Fitting a nanobody to the helical face of a bAvd-like protein

A surface that mixes nonpolar and charged side chains poses a chemical problem: a binder must cover the hydrocarbon without stranding the charges away from water. The target here, a bAvd-like domain-containing protein from Bacteria candidate phyla, presents such a surface on its helices, beside an extended N-terminal segment.

Target sequence: MENFHSKDLYSEIPIVRKMLDLYKLFYGYLALFPKKDKYALGSKCEMYIISTLELALAASSSSREEKLIFVKQASTKFDSLKVFLRLANELRILDNKKYLELQKHIQEIGRMLGGWQKTLR

Starting nanobody: QVQLVESGGGLVRTGGSLRLSCAASGSSDSHRFTKWYRQAPGLQREWIATIFYSGDTIYASSVEGRFTGSRENEETVYLYLNNLEPEDTAVYYCEVILIFSVESYWGQGTQVTVSS

A model of the two together, with the target as the first chain:
């Protein structure tokens, strides 16, 4: 068993694609953070996006029981991301336009995580 | 081309310990995580642990408290198997997932045999 293609992971779980879209958007905004914030609050937000993404990927190759463990953890990391993004907006690091654009992705992914968790209970 | 090697298996007595390693080389994608599985004769492959990019680890209930995962570096993770029992006899496999390229790779497995 040499290699499973990324296409199989994408085709099973659209949330992985949506998380990658979120990451790309945030990565562009992160480049604009003030230096002090980039390596503190910015880095923390980036790590929560990555953690949510890897938990979604871990769930995609798991049995039903294991999927629930990973999806619950993904939701927890994602909730932390929401908190830190709001903080970045409150501190004026992310302006309202950028924050609202990120929120469109956040809302969609939140619905997907909630739905995924429901199907696994 | 990713090359993935499990090692560290062997024959051990009940109560013994082993350290398995999973080393993956040949990719520029440094963001990765590793899942460990085992497959005993006549049974389905069982997930036992996931070691994330951060080094955080989640365990299956069947091995929690006895097995410990750790990340040595970007290429290598370890799985420490302690207080081994005959029921732990299996081929142990690692799966490495490249987070941003969304690809996974499997090793060929390493045999762990626990004698009474």
């Amino acid at each position: 068993m040499e290699n499973f293609h990324s296409k199989d992971l994408y085709s099973e779980i659209p949330i992985v694609r949506k998380m990658l879209d979120l990451y790309k958007l945030f990565y562009g905004y992160l480049a604009l953070f003030p230096k002090k914030d980039k390596y503190a609050l910015g880095s923390k937000c980036e790590m929560y996006i990555i953690s949510t993404l890897e938990l979604a990927l871990a769930a995609s190759s798991s049995s039903r029981e294991e999927k629930l463990i990973f999806v619950k953890q993904a939701s927890t990391k994602f909730d932390s991301l929401k908190v830190f993004l709001r903080l970045a907006n409150e501190l004026r690091i992310l302006d309202n336009k950028k924050y609202l654009e990120l929120q469109k992705h956040i809302q969609e992914i939140g619905r997907m995580l909630g739905g995924w968790q429901k199907t696994l209970r | 081309q990713v090359q993935l090697v499990e090692s560290g298996g062997g024959l051990v007595r009940t109560g013994g310990s082993l350290r398995l390693s999973c080393a993956a080389s040949g990719s520029s994608d440094s963001h990765r995580f590793t899942k460990w599985y085992r497959q005993a004769p006549g049974l389905q492959r069982e997930w036992i642990a996931t070691i994330f990019y951060s080094g955080d680890t989640i365990y299956a209930s069947s091995v929690e408290g006895r097995f410990t995962g750790s990340r040595e570096n970007e290429e290598t993770v370890y799985l420490y198997l302690n207080n081994l029992e005959p029921e732990d006899t299996a081929v142990y496999y690692c799966e490495v997932i490249l987070i941003f390229s969304v690809e996974s790779y499997w090793g060929q497995g390493t045999q762990v045999t626990v004698s009474s």

Residues are numbered sequentially along each chain. All structures are computed, and each outcome is deduced from a model's assessment of the interface rather than measured.

Initially, the binder's Phe33 (CDR1), Phe52 (CDR2), Ile99 and Phe100 (both CDR3) cover the target's helical stretch from Ile50 to Ala58, while framework Trp47 rests against target Glu66 and Phe70. Each trial alters the baseline, the best design so far, and is compared with it.

Trial 1, V102A, is predicted to be neutral. In CDR3, valine touches target Tyr10; alanine keeps that contact, adds a backbone hydrogen bond to it and reaches target Ser11. Binder Thr50 and Ile58 lose contact with target Phe70 and Gln73, respectively, perhaps offsetting the gain. The change is not kept.

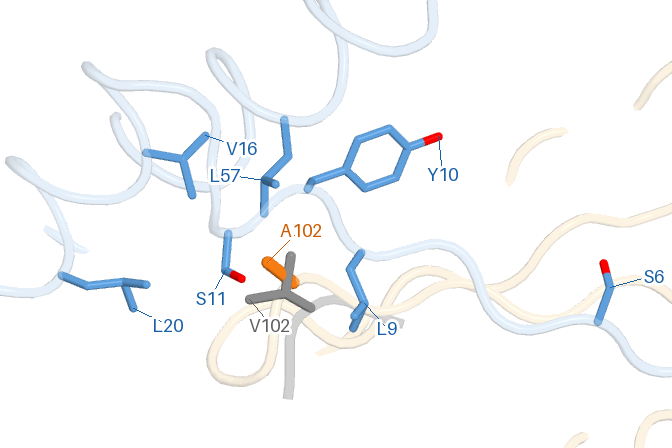
V102A near target Tyr10 and Ser11, with the old side chain gray, the new one orange and target residues blue. Each close-up shows one of several predicted models, with close polar atoms joined by dashes; the description keeps to bonds found in a majority of the models.

Trial 2, I97E, is predicted to impair binding. This CDR3 isoleucine only grazes target Leu57, and glutamate makes similarly marginal contact with target Tyr10, Leu57 and Ser61. The carboxylate probably sheds some water without finding a positive partner. Isoleucine stays.

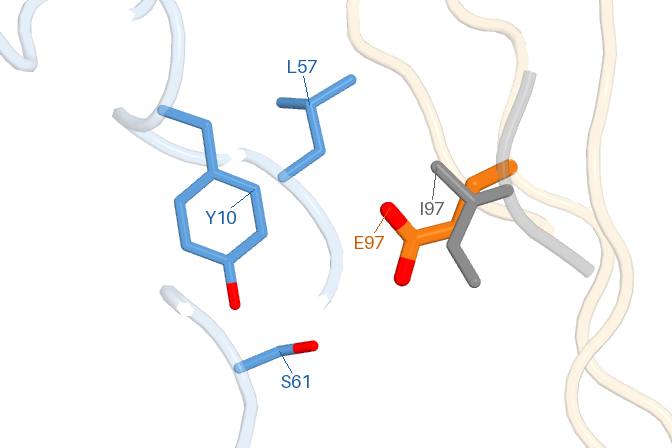
I97E beside target Tyr10, Leu57 and Ser61.

In trial 3, F100W leaves predicted binding about the same. Phenylalanine already lies against target Tyr23, Ile50 and Leu53, and the larger indole also reaches Leu20. The patch apparently accommodates either ring, and the baseline stands.

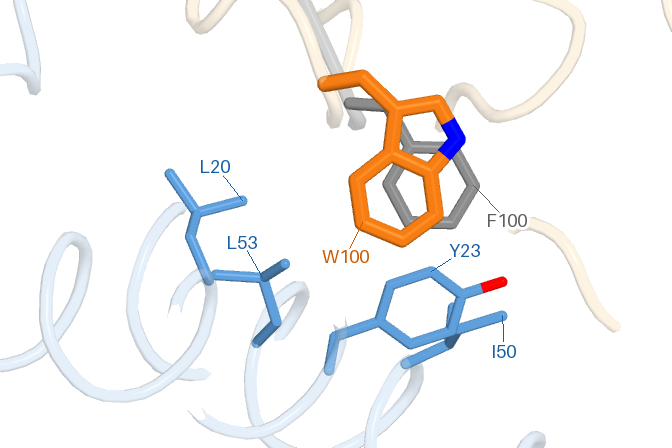
F100W among target Leu20, Tyr23, Ile50 and Leu53.

For trial 4, I99M/S104N, the predicted effect is negative. Methionine retains isoleucine's contacts with target Leu53, Glu54 and Leu57 and adds Ile50. Further along CDR3, where serine brushes target Phe4, asparagine meets target Ser6 and Tyr10 and bonds to the Ser6 backbone. Binder Ile58, however, loses target Gln73. Ordering a flexible methionine may be costly, but the two effects cannot be separated, and both changes are dropped.

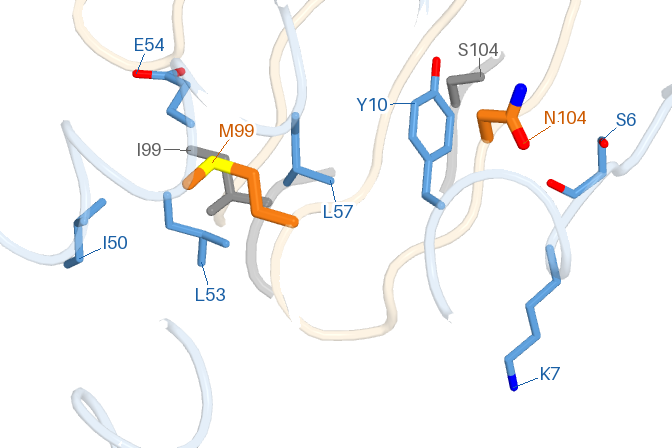
I99M/S104N with target Ser6, Tyr10, Ile50, Leu53, Glu54 and Leu57.

Trial 5, F33V, has a neutral predicted effect. The ring spans target Glu54, Leu57 and Ala58, whereas valine reaches only Glu54, and binder Phe100 also parts from target Leu53. The contacts do not explain why these losses are tolerated. Phenylalanine remains.

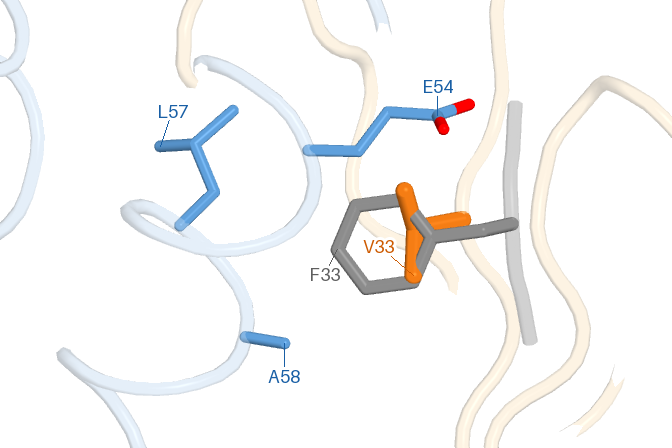
F33V opposite target Glu54, Leu57 and Ala58.

The variant in trial 6, D29S/D56E, is predicted to bind more tightly. Position 29 in CDR1 has no stable target contact with either side chain. In CDR2, Asp56 scarcely reaches target Lys77, but glutamate, one methylene longer, forms a salt bridge with it. That bridge is a plausible explanation, although neither change is tested alone. Both enter the baseline.

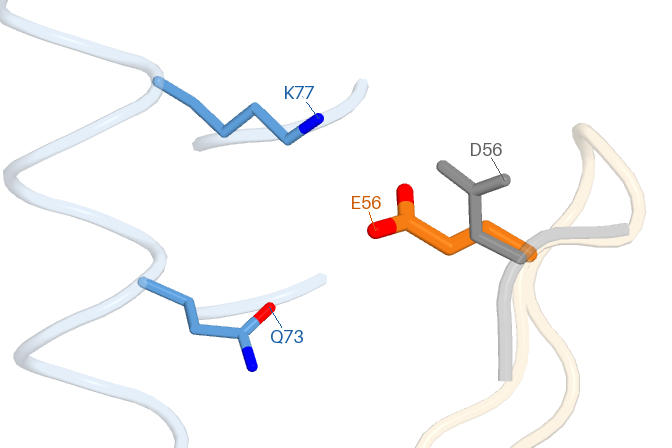
D56E near target Gln73 and Lys77.

Trial 7, Y53R/V102L, is predicted to be deleterious. Arginine preserves the hydrogen bond from the CDR2 backbone to target Glu54. Leucine extends valine's contacts with target Tyr10 and Ser11 to Val16, Leu20 and Leu57, but loses the backbone bond that valine makes to target Asp8 in this baseline. Binder Phe100 also loses target Leu53. Extra bulk may shift CDR3, or removing the tyrosine may matter; neither change is retained.

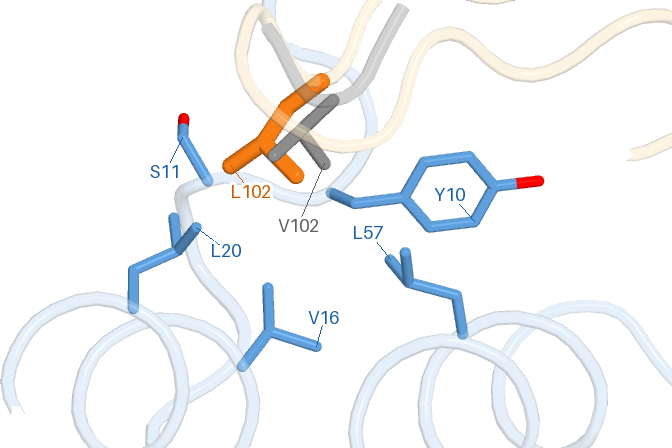
V102L among target Tyr10, Ser11, Val16, Leu20 and Leu57.

Trial 8 applies V102A to the current baseline and is predicted to be neutral. Alanine holds target Tyr10 but gives up Ser11 and the Asp8 backbone bond, while binder Glu103 gains a salt bridge to target Lys7. The exchange appears even, and valine stays.

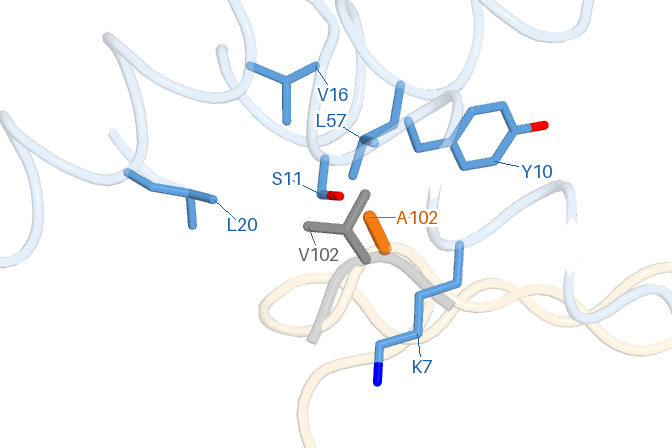
V102A with target Lys7, Tyr10 and Ser11.

Trial 9, I99H, is predicted to impair binding severely. Isoleucine sits against target Leu53 and Glu54. Histidine hydrogen-bonds to Glu54 and touches Ile50 but leaves Leu53, and binder Phe33, Lys35 and Thr50 lose their respective contacts with target Ala58, Ser62 and Phe70. A polar ring seems a poor replacement for hydrocarbon here, even with a hydrogen bond, so the baseline holds.

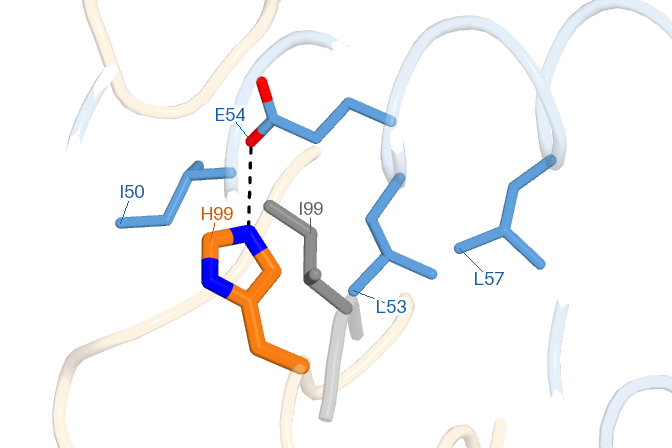
I99H beside target Ile50, Leu53, Glu54 and Leu57.

In trial 10, I97F is predicted to improve binding. Where isoleucine merely skims target Leu57, phenylalanine settles against target Tyr10 and Ser61, and binder Lys35 gains a hydrogen bond to the Ser61 backbone. The large, uncharged ring probably fills space that both isoleucine and glutamate leave open. Phe97 is carried forward.

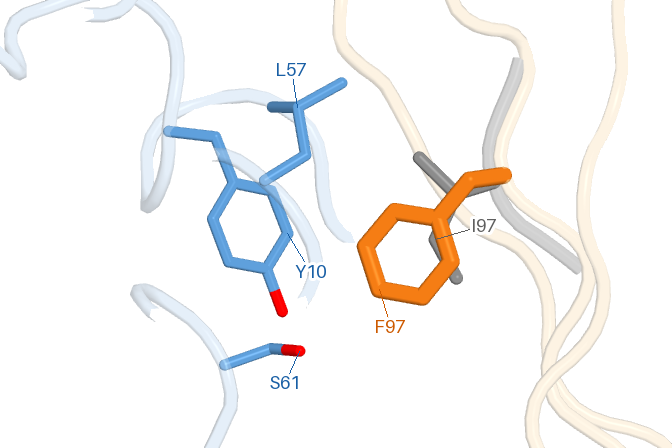
I97F beside target Tyr10, Leu57 and Ser61.

The predicted effect of trial 11, F33H, is strongly negative. Histidine keeps target Glu54 and Leu57 but loses Ala58, and binder Phe97 separates from target Ser61. The smaller, more polar ring may cover the helix too poorly to support the neighbouring contacts. It is discarded.

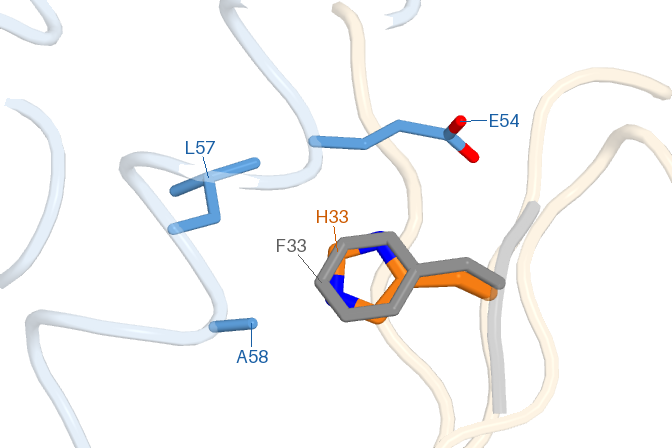
F33H opposite target Glu54, Leu57 and Ala58.

Trial 12 repeats F33V, and the variant is predicted to bind much more weakly. Valine again loses target Leu57 and Ala58, and binder Tyr53 leaves target Met47. New contacts, including binder His31 with target Ile50, do not compensate, and Phe33 stays. Because this change is predicted to be neutral in trial 5, the ring's value seems to depend on the changes adopted since, possibly Phe97.

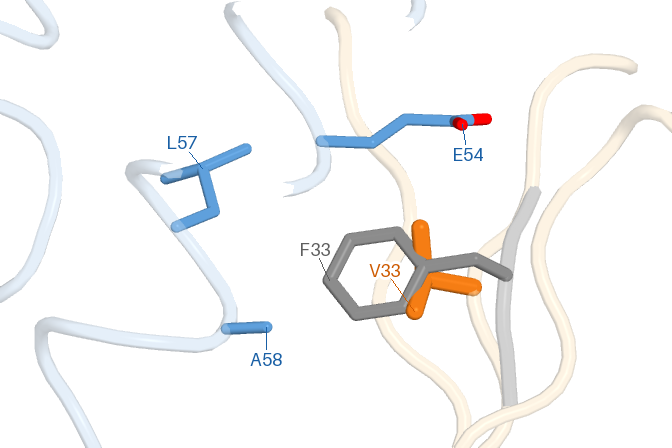
F33V with target Glu54, Leu57 and Ala58.

Trial 13, S101L, is predicted to make little difference. Either side chain at this CDR3 position has only glancing contact with target Lys7, so leucine presumably finds little to bury against. Binder Glu103 gains a salt bridge to that lysine without evident benefit. Serine is retained.

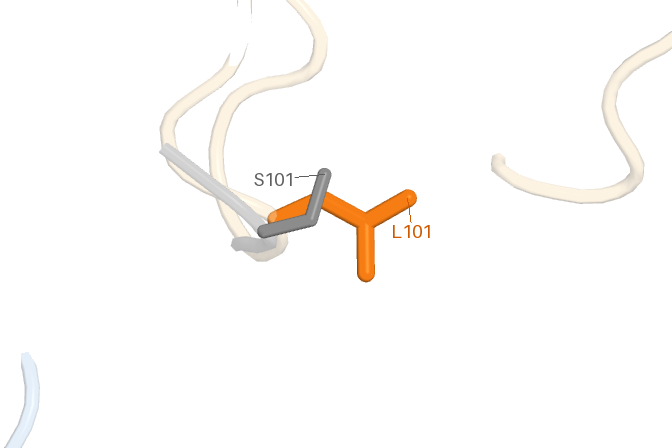
S101L, with no target residue close enough to be drawn.

Trial 14, F52Y, is predicted to weaken binding. Tyrosine keeps phenylalanine's contacts with target Glu54 and Leu55 but loses target Phe70, as does binder Thr50. Binder Lys35 trades its bond to the target Ser61 backbone for contacts with Ala58 and Phe70. Accommodating the hydroxyl may displace the ring, and the change is dropped.

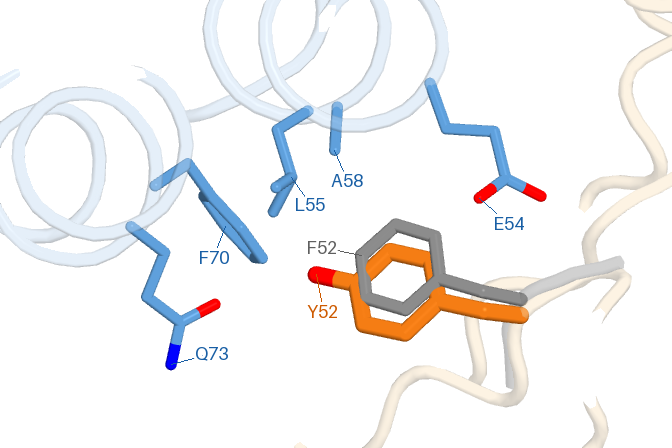
F52Y among target Glu54, Leu55, Ala58, Phe70 and Gln73.

Trial 15, F33K/S101W, is predicted to be highly deleterious. The variant cannot be placed reliably on the target, so its contacts are unknown. Putting a charge where phenylalanine covers target Leu57 and Ala58 is a likely cause, but the bulky tryptophan at the peripheral position 101 may contribute. Neither is adopted.

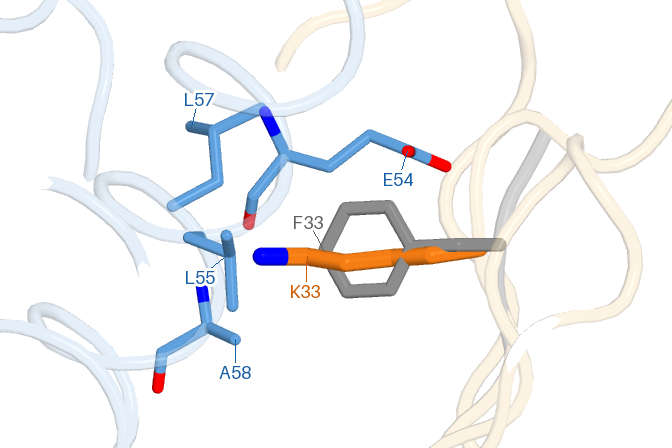
F33K laid onto the earlier design's pose, near target Glu54, Leu55, Leu57 and Ala58.

Trial 16, V102A, is predicted to be beneficial. Valine here touches target Tyr10, Ser11 and Val16; alanine relinquishes Val16 but forms a backbone hydrogen bond with Tyr10. Elsewhere, the binder's Trp47 backbone bonds to target Glu66, binder Lys35 makes the same trade as in trial 14, and binder Glu103 loses target His5. The Tyr10 bond also appears in the neutral trial 1, so the benefit probably depends on context, perhaps on binder Phe97 now lying against the same tyrosine. Alanine is kept.

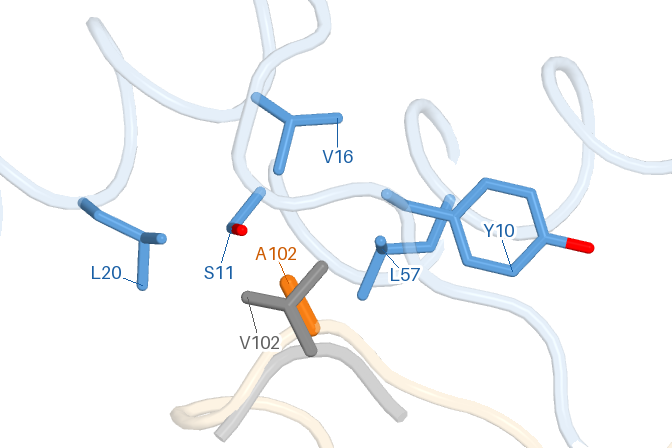
V102A among target Tyr10, Ser11, Val16, Leu20 and Leu57.

The best design is therefore D29S/D56E/I97F/V102A, which has a confidently modelled interface and is predicted to bind far more tightly than the starting nanobody.

Final sequence: QVQLVESGGGLVRTGGSLRLSCAASGSSSSHRFTKWYRQAPGLQREWIATIFYSGETIYASSVEGRFTGSRENEETVYLYLNNLEPEDTAVYYCEVFLIFSAESYWGQGTQVTVSS

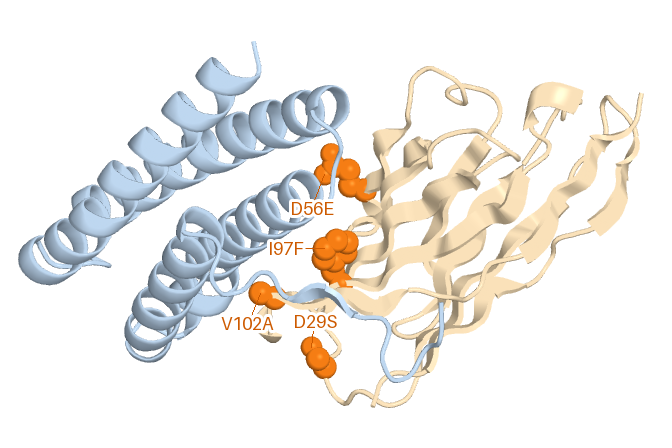
The whole final complex, with the target pale blue, the binder pale orange and side chains that differ from the start as orange spheres.

Against this target, the predictions favor a nonpolar core on the binder: phenylalanine at 33 over target Leu57 and Ala58, at 52 beside target Leu55 and at 97 against target Tyr10, with isoleucine at 99 and either phenylalanine or tryptophan at 100. Around it, the favored design has Glu56 reaching target Lys77, Lys35 bonding to target Ser61 and Ser62, and Trp47 covering target Phe70. With these in place, a small alanine is preferred at 102, where the binder backbone at 102, 104 and 106 pairs with target Tyr10, Asp8 and Ser6. The predictions disfavor smaller or polar side chains at 33, a hydroxyl on the ring at 52, a negative charge at 97 and histidine at 99.